Researcher: Two sequences to start with. The target is a bacterial 6-carboxy-5,6,7,8-tetrahydropterin synthase, possibly one domain of it.
Target sequence: MAPQPPDAQAPGHPVSTFDAGPSVPPVPSEPPGAGGHGHVATTRLEVVKSFRFEAAHLLPNVAESHKCRRLHGHSFAVDVHVRGPLGPVTGWVLDFADVAGAWEPVHELVDHRYLNEVPGLDNPTSEVLAVWIWDHLSPSLPGLAKVVVHETCTSAVVYERGSP
The binder is a 71-residue minibinder.
Starting binder sequence: RKLRRAYILVKAKMKNGEIKELEFTYDYFDDEDADEFTEDDKYNKMFVRAFEDEHGIDEDDYVEGQIYLFQ

The predicted pose of the binder on its target:
Amino acid sequence: MAPQPPDAQAPGHPVSTFDAGPSVPPVPSEPPGAGGHGHVATTRLEVVKSFRFEAAHLLPNVAESHKCRRLHGHSFAVDVHVRGPLGPVTGWVLDFADVAGAWEPVHELVDHRYLNEVPGLDNPTSEVLAVWIWDHLSPSLPGLAKVVVHETCTSAVVYERGSP
Amino acid sequence: RKLRRAYILVKAKMKNGEIKELEFTYDYFDDEDADEFTEDDKYNKMFVRAFEDEHGIDEDDYVEGQIYLFQ
């Protein structure tokens, strides 16, 4: 048993959980008729739910002088896109809780982890991560259309598995 | 809704008396915000695992360690 110092001595230590979903607008201003736009049952829509997790990683296969060769960490944001027809009774594509449920096992594997030790993520570029996330979500989410991994506030990887 | 940067320093004293350390940055969402970053043992475990992998060591190789966080 190695002794660990008990404390990080830093000012300001707020913590929030990831599962606080994005803010939902409180009021739709323009309710369409209850799914009744003529041919709404044939319409396909794409819905998005966003998730966040915390992780550290390094990219072991870039040039040694590259800054990402060294360990760094950040909050990750992931958008999960599901595409399908509008439910003729419910008026939605799916329950967003089902997307959150599919995400939960992924979250447990990556959240607050050193990604390079997670099976399948020994080279954890945002591209590899996007494919890895897809493979873990797709058994639970028919209609999965895209996985988007945000590397920064201004850059992201969009992964979609092409239709033939 | 932007990222805030923290600087992390992990230091540990090896059983042979050598000091090993690792410095790195952590960019986290700033949304109430710092509470999340510092509250919980999960961050510390992540930092220690990364430190151990960086130096090719495990918990049996060191006597004690400390994690320092700067904003």
């Amino acid at each position: 048993m190695a002794p660990q110092p008990p404390d990080a001595q830093a000012p300001g230590h707020p913590v929030s959980t990831f599962d606080a979903g994005p803010s939902v607008p409180p009021v739709p201003s323009e309710p369409p008729g209850a799914g009744g736009h003529g041919h709404v049952a044939t319409t396909r829509l794409e819905v998005v739910k966003s998730f966040r997790f915390e992780a550290a990683h390094l990219l072991p296969n870039v040039a040694e002088s590259h800054k990402c060769r060294r360990l760094h960490g950040h909050s990750f944001a992931v958008d999960v896109h599901v595409r399908g027809p509008l439910g003729p009774v419910t008026g939605w594509v799916l329950d967003f809780a089902d997307v959150a449920g599919a995400w939960e096992p992924v979250h447990e594997l990556v959240d607050h982890r050193y990604l390079n030790e997670v099976p399948g993520l020994d080279n954890p570029t945002s591209e590899v991560l996007a494919v890895w996330i897809w493979d873990h979500l797709s058994p639970s989410l028919p209609g999965l259309a895209k996985v988007v991994v945000h590397e920064t506030c201004t850059s992201a990887v969009v992964y979609e598995r092409g239709s033939p | 809704r932007k990222l805030r940067r923290a600087y992390i320093l992990v230091k540990a004293k090896m059983k042979n008396g050598e000091i090993k350390e690792l410095e790195f940055t952590y960019d986290y969402f700033d949304d109430e915000d710092a509470d999340e970053f510092t509250e919980d043992d999960k961050y510390n475990k992540m930092f220690v695992r990364a430190f151990e992998d960086e130096h090719g060591i495990d918990e049996d190789d060191y006597v004690e360690g400390q994690i320092y966080l700067f904003q």
Where does the binder sit?

Modeller: On a patch of the target built from three pieces: strand residues Glu54 to Ala56 and His72 to Ser75, loop residues Leu58, Leu71 and Asp111 to Tyr114, and helix residues Asn116 and Glu117. The binder covers it with its second strand and its first helix. On the strand, Leu22 and Phe24 touch target Leu71, Thr25 and Asp27 pair backbone to backbone with the target strand, and Tyr26 hydrogen-bonds to Glu54. On the helix, Lys42, Tyr43, Met46, Arg49, Ala50 and Asp53 face the target's loop and helix. The structures are computed, and so are the changes in binding: they are a model's forecasts, not observations.

Researcher: Take Ala34→Ser/Gln71→Ser first. Ala34 is in the loop between strand 2 and helix 1, Gln71 is the last residue, and neither has a steady target contact. A colleague thinks this mutant binds more poorly than the working design. Is that so?

Modeller: Your colleague is right, as far as the prediction goes: binding is much weaker, and the working design stays as it is. The model cannot place this mutant reliably, so there are no new contacts to read. The old contacts don't explain the drop, and the two mutations can't be separated.

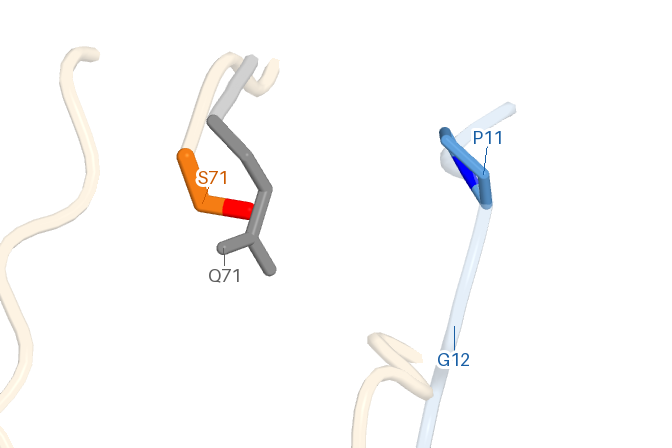
Close-up of Gln71→Ser, old side chain gray, new one orange and target residues Pro11 and Gly12 blue, with the mutant laid onto the earlier design's pose. In every panel, a dashed line is a polar contact in that particular model; the text follows the consensus of the predictions, so the two can differ.

Researcher: Glu39→Leu is next, in the same loop just before the helix. Glu39 has no steady contact. Does the mutation weaken or strengthen binding?

Modeller: It is predicted to weaken it, so Glu39 stays. Leu39 makes no steady contact either, but the pose shifts: Lys42 loses its salt bridge with target Asp111, and Phe29 its contact with target Arg52. Swapping a charged side chain for a greasy one may disturb how the binder settles.

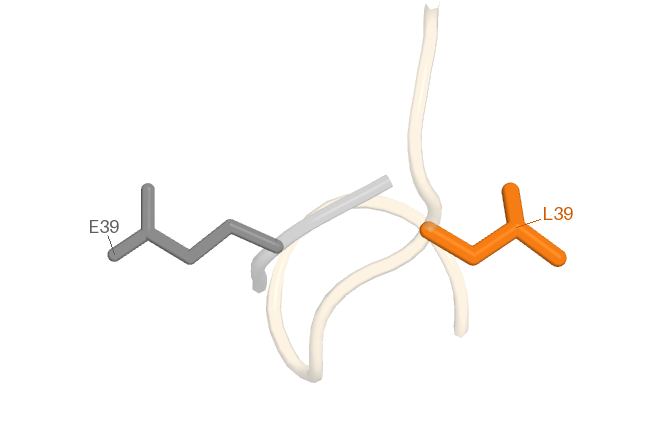
Close-up of Glu39→Leu, with the old binder laid onto the new pose and no target residue near enough to draw.

Researcher: Now Phe37→Glu/Gln66→Leu. Phe37 is in that loop and Gln66 on strand 3, both without steady contacts. Does this mutant bind more tightly or more loosely than the working design?

Modeller: Much more loosely, by the prediction, and neither mutation is kept. No trustworthy pose comes out. A negative charge replacing an aromatic ring at 37 is a drastic change and may contribute, but Gln66→Leu came with it.

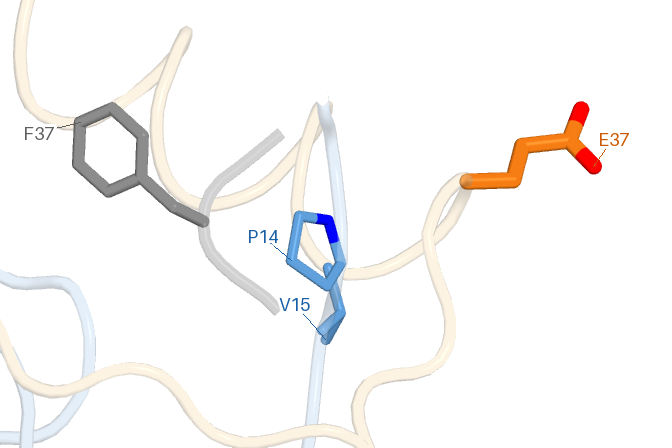
Close-up of Phe37→Glu, with target residues Pro14 and Val15 and the mutant laid onto the earlier design's pose.

Researcher: On helix 1, consider Val48→His/Arg49→Leu. Val48 has no steady contact, while Arg49 lies along target Glu117 and forms a salt bridge with it. If this mutant were built, would it beat the working design?

Modeller: Probably not; it is expected to fall far short, and the working design is unchanged. The model has no dependable pose to offer. Leucine has no charge to answer Glu117, which may be part of the trouble, though Val48→His is not ruled out as a cause.

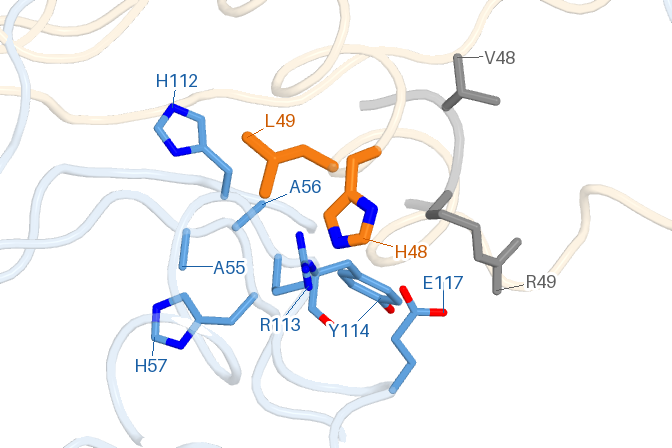
Close-up of Arg49→Leu and Val48→His, with target residues Ala55, Ala56, His57, His112, Arg113, Tyr114 and Glu117 and the mutant laid onto the earlier design's pose.

Researcher: Lys42→Tyr/Tyr43→Arg, at the start of the helix. Lys42 has a salt bridge with target Asp111 and touches His112; Tyr43 rests against target Glu54 and His112. Say whether the pair raises binding.

Modeller: It doesn't; predicted binding falls steeply, and both original residues stay. Again the pose is too uncertain to read. One plausible factor is that tyrosine at 42 cannot offer Asp111 a positive charge, but the two changes are not separated here.

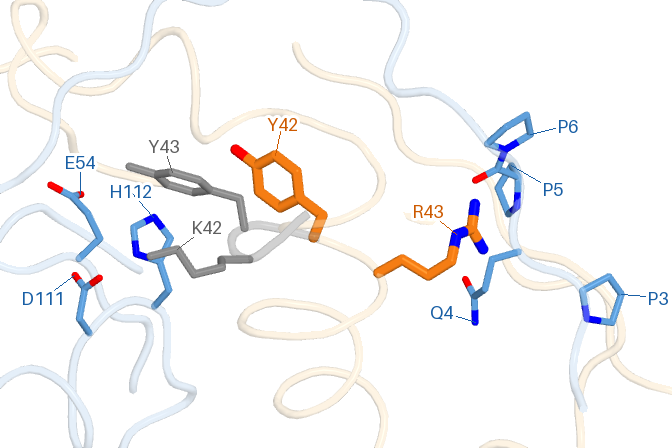
Close-up of Lys42→Tyr and Tyr43→Arg, with target residues Pro3, Gln4, Pro5, Pro6, Glu54, Asp111 and His112 and the mutant laid onto the earlier design's pose.

Researcher: Then position 43 alone: Tyr43→His, with tyrosine touching target Glu54 and His112 as before. My colleague expects poorer binding than the working design. Do you agree?

Modeller: Yes, the prediction is weaker binding, and Tyr43 is retained. His43 touches His112 and hydrogen-bonds to it, but contact with Glu54 is gone. The pose also shifts, costing Lys42 its salt bridge and Arg49 some of its contact with Glu117. The smaller ring probably covers less of the target.

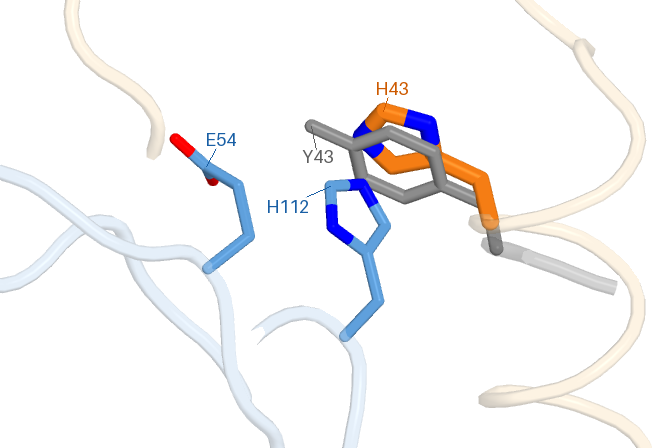
Close-up of Tyr43→His, with target residues Glu54 and His112.

Researcher: Phe29→Glu, at the end of strand 2. Phe29 touches target Arg52, Ser75 and Phe76, and its backbone hydrogen-bonds to Ser75. Does the mutation weaken or strengthen binding?

Modeller: Neither; predicted binding holds about steady, so the mutation is not adopted. Glu29 forms a salt bridge with Arg52, but the shifted pose loses Asp31's own bridge to Arg52 and some of Asp27's contacts, and leaves binder Glu32 close to target Glu54, like charge near like. The new charge pairing probably offsets what is lost.

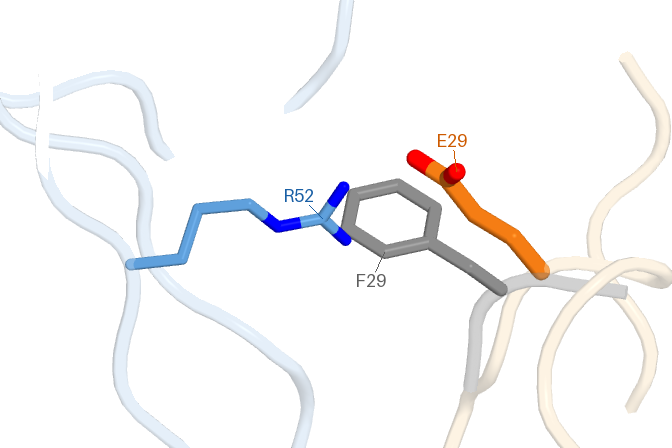
Close-up of Phe29→Glu, with target residue Arg52 and the old binder laid onto the new pose.

Researcher: Thr38→Ser, back in the loop, where Thr38 has no steady contact. More tightly bound than the working design, or more loosely?

Modeller: More loosely, the model predicts, and Thr38 stays. Ser38 has no steady contact either. The pose moves, but no listed contact accounts for the loss.

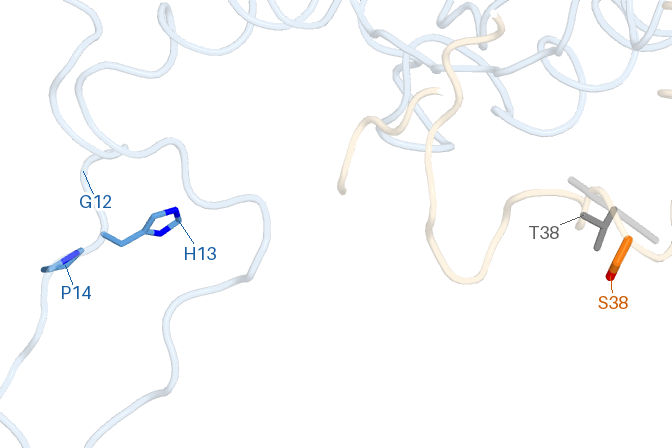
Close-up of Thr38→Ser, with target residues Gly12, His13 and Pro14.

Researcher: Position 37 again, this time Phe37→Trp, one aromatic for another. Phe37 still has no steady contact. Assuming it were built, would this mutant beat the working design?

Modeller: Most likely not; the forecast is far weaker binding, and Phe37 remains. The pose is unreliable. Tryptophan is larger, and the loop may not have room for it, but the contacts themselves give no explanation.

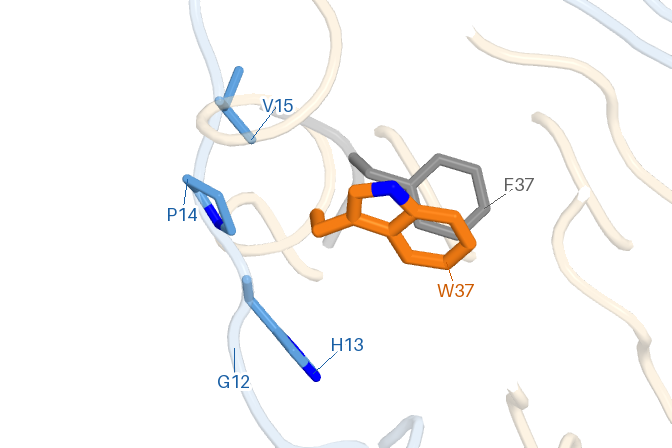
Close-up of Phe37→Trp, with target residues Gly12, His13, Pro14 and Val15 and the mutant laid onto the earlier design's pose.

Researcher: Ala34→Asp, by itself, at a loop position with no steady contact. Does it raise binding?

Modeller: No, it is predicted to lower it greatly, and Ala34 is kept. The model settles on no pose it can trust. Aspartate brings both bulk and charge where there was only a small nonpolar side chain, which may be poorly tolerated.

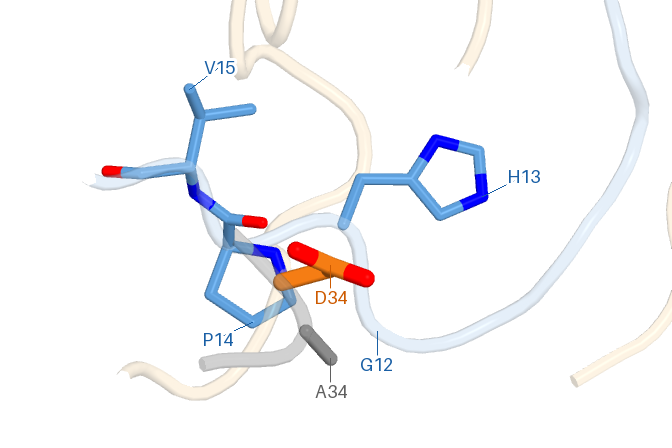
Close-up of Ala34→Asp, with target residues Gly12, His13, Pro14 and Val15 and the mutant laid onto the earlier design's pose.

Researcher: Asp53→Tyr, near the end of helix 1. Asp53 touches target Tyr114 and hydrogen-bonds to it. My colleague thinks the mutant binds more poorly than the working design. Is that right?

Modeller: No, the prediction is stronger binding, and Tyr53 joins the working design. It reaches Tyr114, Asn116 and Glu117, and its side chain hydrogen-bonds to the backbone of Asn116. The larger aromatic side chain probably covers more of the target. The pose shifts and Lys42 loses its salt bridge with Asp111, so that bridge does not seem essential.

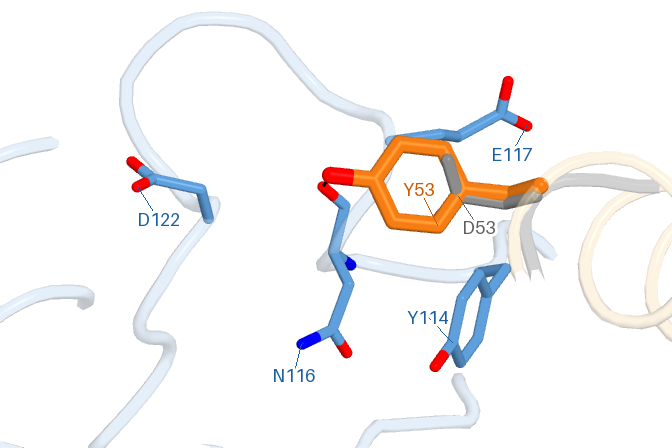
Close-up of Asp53→Tyr, with target residues Tyr114, Asn116, Glu117 and Asp122 and the old binder laid onto the new pose.

Researcher: With Tyr53 in place, try Phe24→Lys/Leu69→Ala. Phe24, on strand 2, sits against target Leu71; Leu69, on strand 3, has no steady contact. Do these weaken or strengthen binding?

Modeller: They are predicted to weaken it severely, and neither is carried forward. There is no pose worth interpreting. A charged lysine is a poor match for Leu71, a likely contributor, though Leu69→Ala may matter as well.

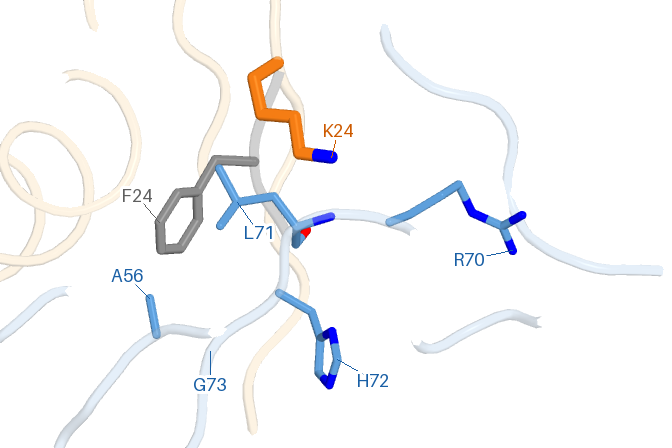
Close-up of Phe24→Lys, with target residues Ala56, Arg70, Leu71, His72 and Gly73 and the mutant laid onto the earlier design's pose.

Researcher: Ala50→Phe/Glu64→Ile. Ala50, on helix 1, touches target Leu71 and Tyr114; Glu64, on strand 3, has no steady contact. Tighter or looser than the working design?

Modeller: Far looser, by the prediction, so both are dropped. Phe50 still meets Leu71 and Tyr114, but the pose shifts, and Phe24 loses Leu71 while Met46 loses Arg113. The big ring may push its neighbours off the surface, with the caveat that Glu64→Ile came along.

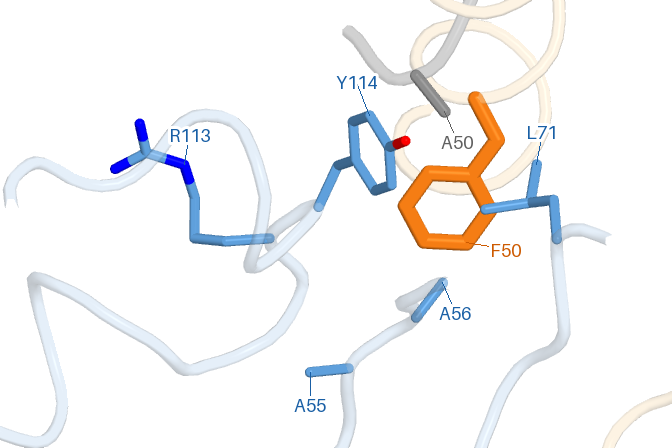
Close-up of Ala50→Phe, with target residues Ala55, Ala56, Leu71, Arg113 and Tyr114.

Researcher: Tyr43→Asn/Glu54→Ala, both on the binder's helix. Tyr43 touches target Glu54 and His112; binder Glu54 touches target Tyr114 and hydrogen-bonds to it. Would this mutant, if built, beat the working design?

Modeller: Probably not; a large loss of binding is expected, and both residues stay. The pose can't be relied on. The mutant gives up an aromatic ring and a polar partner for Tyr114, either of which could matter.

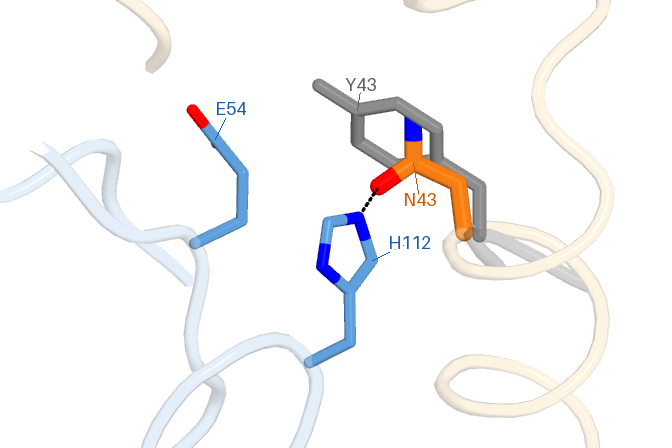
Close-up of Tyr43→Asn, with target residues Glu54 and His112.

Researcher: Ala50→Leu/Phe70→Met. Ala50 touches target Leu71 and Tyr114 as before, and Phe70, on strand 3, has no steady contact. Does the pair raise binding?

Modeller: It doesn't; binding is predicted to drop, and the working design stands. Leu50 adds Ala56 to its contacts, and Tyr43 gains a hydrogen bond to target Glu54. But Met46 loses Ala56, and Arg49 loses some contact with Glu117. The extra bulk at 50 may displace its neighbours, although Phe70→Met is not excluded.

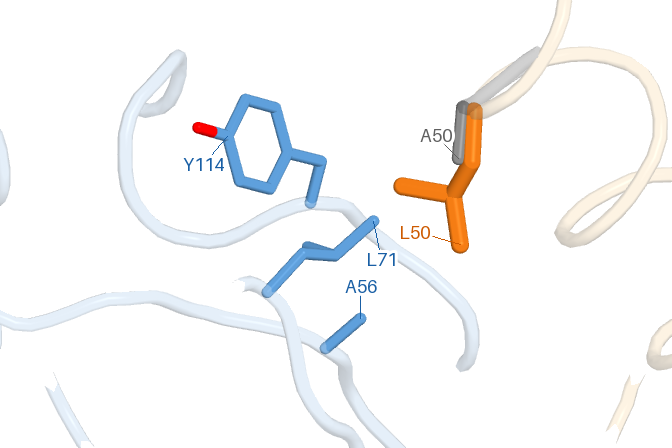
Close-up of Ala50→Leu, with target residues Ala56, Leu71 and Tyr114 and the old binder laid onto the new pose.

Researcher: Val10→Ala/Glu59→Ala, on strand 1 and in a loop, neither with a steady contact. My colleague says this mutant binds worse than the working design. Does it?

Modeller: Yes, much worse, according to the model, and neither mutation is kept. The new alanines make no steady contact, and the pose shifts without any listed contact changing. The interface offers no explanation.

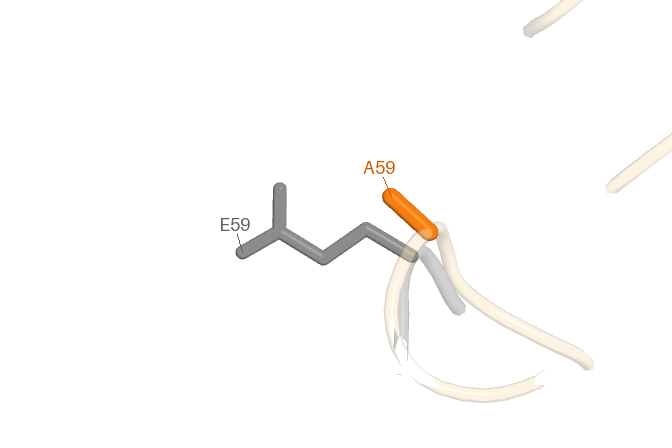
Close-up of Glu59→Ala, with the old binder laid onto the new pose and no target residue near enough to draw.

Researcher: Lys11→Arg, on strand 1, where Lys11 has no steady contact. Weaker or stronger?

Modeller: Neither; predicted binding is about level, so Lys11 stays. Arg11 has no steady contact either, and the positive charge is preserved, which probably explains the small effect.

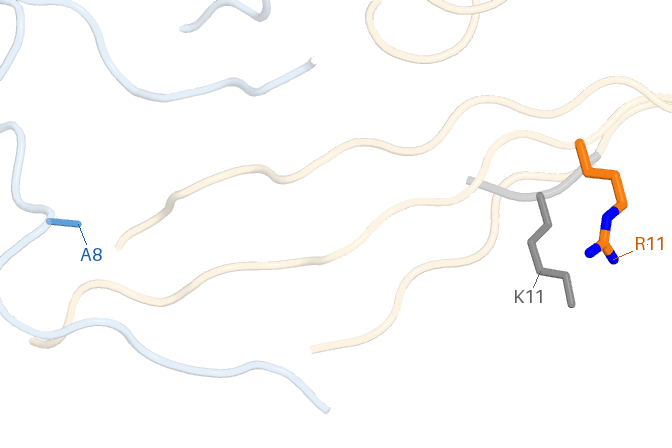
Close-up of Lys11→Arg, with target residue Ala8.

Researcher: Arg5→Met/Phe24→Met. Arg5, on strand 1, has no steady contact; Phe24 sits against target Leu71. Is the mutant bound more tightly than the working design, or more loosely?

Modeller: More tightly, by the prediction, and both mutations are carried forward. Met24 keeps the contact with Leu71, Met5 has no steady one, and in the shifted pose Tyr26 gains a hydrogen bond to the backbone of His74. Methionine is nonpolar, so it still suits Leu71, but the gain can't be assigned to either mutation.

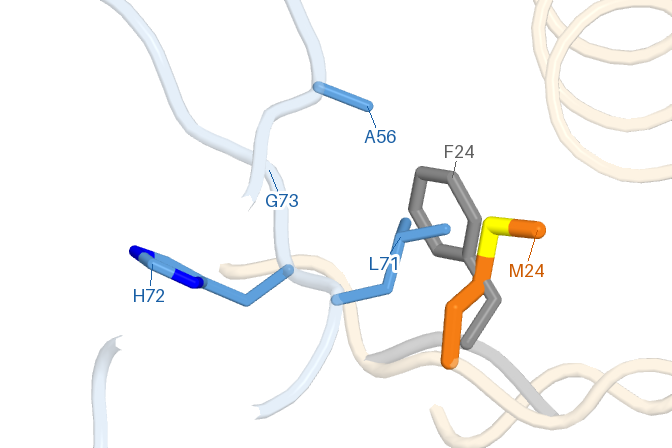
Close-up of Phe24→Met, with target residues Ala56, Leu71, His72 and Gly73.

Researcher: Which design is the overall best, then?

Modeller: This last one, carrying Arg5→Met, Phe24→Met and Asp53→Tyr. It is predicted to bind far better than the starting binder, with a confidently modelled interface.
Final binder sequence: RKLRMAYILVKAKMKNGEIKELEMTYDYFDDEDADEFTEDDKYNKMFVRAFEYEHGIDEDDYVEGQIYLFQ

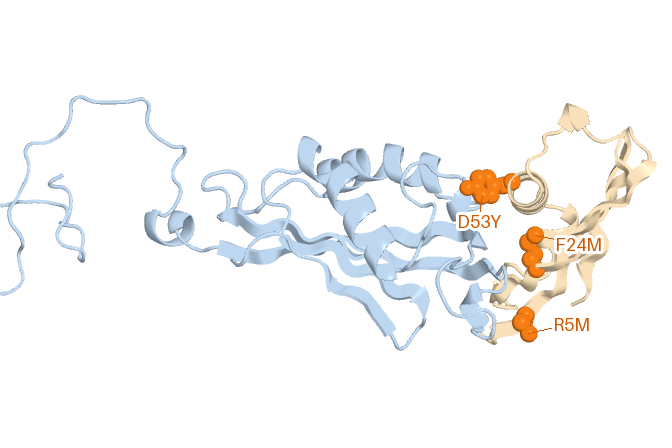
The whole final complex, target pale blue and binder pale orange, with the side chains that differ from the start as orange spheres.

Researcher: What does this target want from a binder?

Modeller: The predictions favor a strand and a helix working together. On the strand, position 24 should be nonpolar to meet Leu71: methionine and phenylalanine serve, while lysine appears only in a mutant that fares badly. Tyr26 hydrogen-bonds to Glu54 and to the target backbone, and Thr25 and Asp27 pair through their backbones; none of these three was varied. Position 29 is more forgiving.

On the helix, position 43 favors tyrosine over histidine, and the mutants with arginine or asparagine there also lose, though each has a second change. Position 53 favors a large aromatic that reaches Asn116 and Glu117. Position 49 probably needs a positive charge for Glu117, and position 50 probably needs to stay small; both lessons rest on paired mutations. Met46 fills in around Ala55, Ala56 and His112, and was never varied.

Avoid disturbing the loop from 34 to 39. Every mutant changed there is predicted to bind less well, despite the lack of steady contacts, and the interface doesn't show why. A residue that doesn't touch the target is not automatically free to change.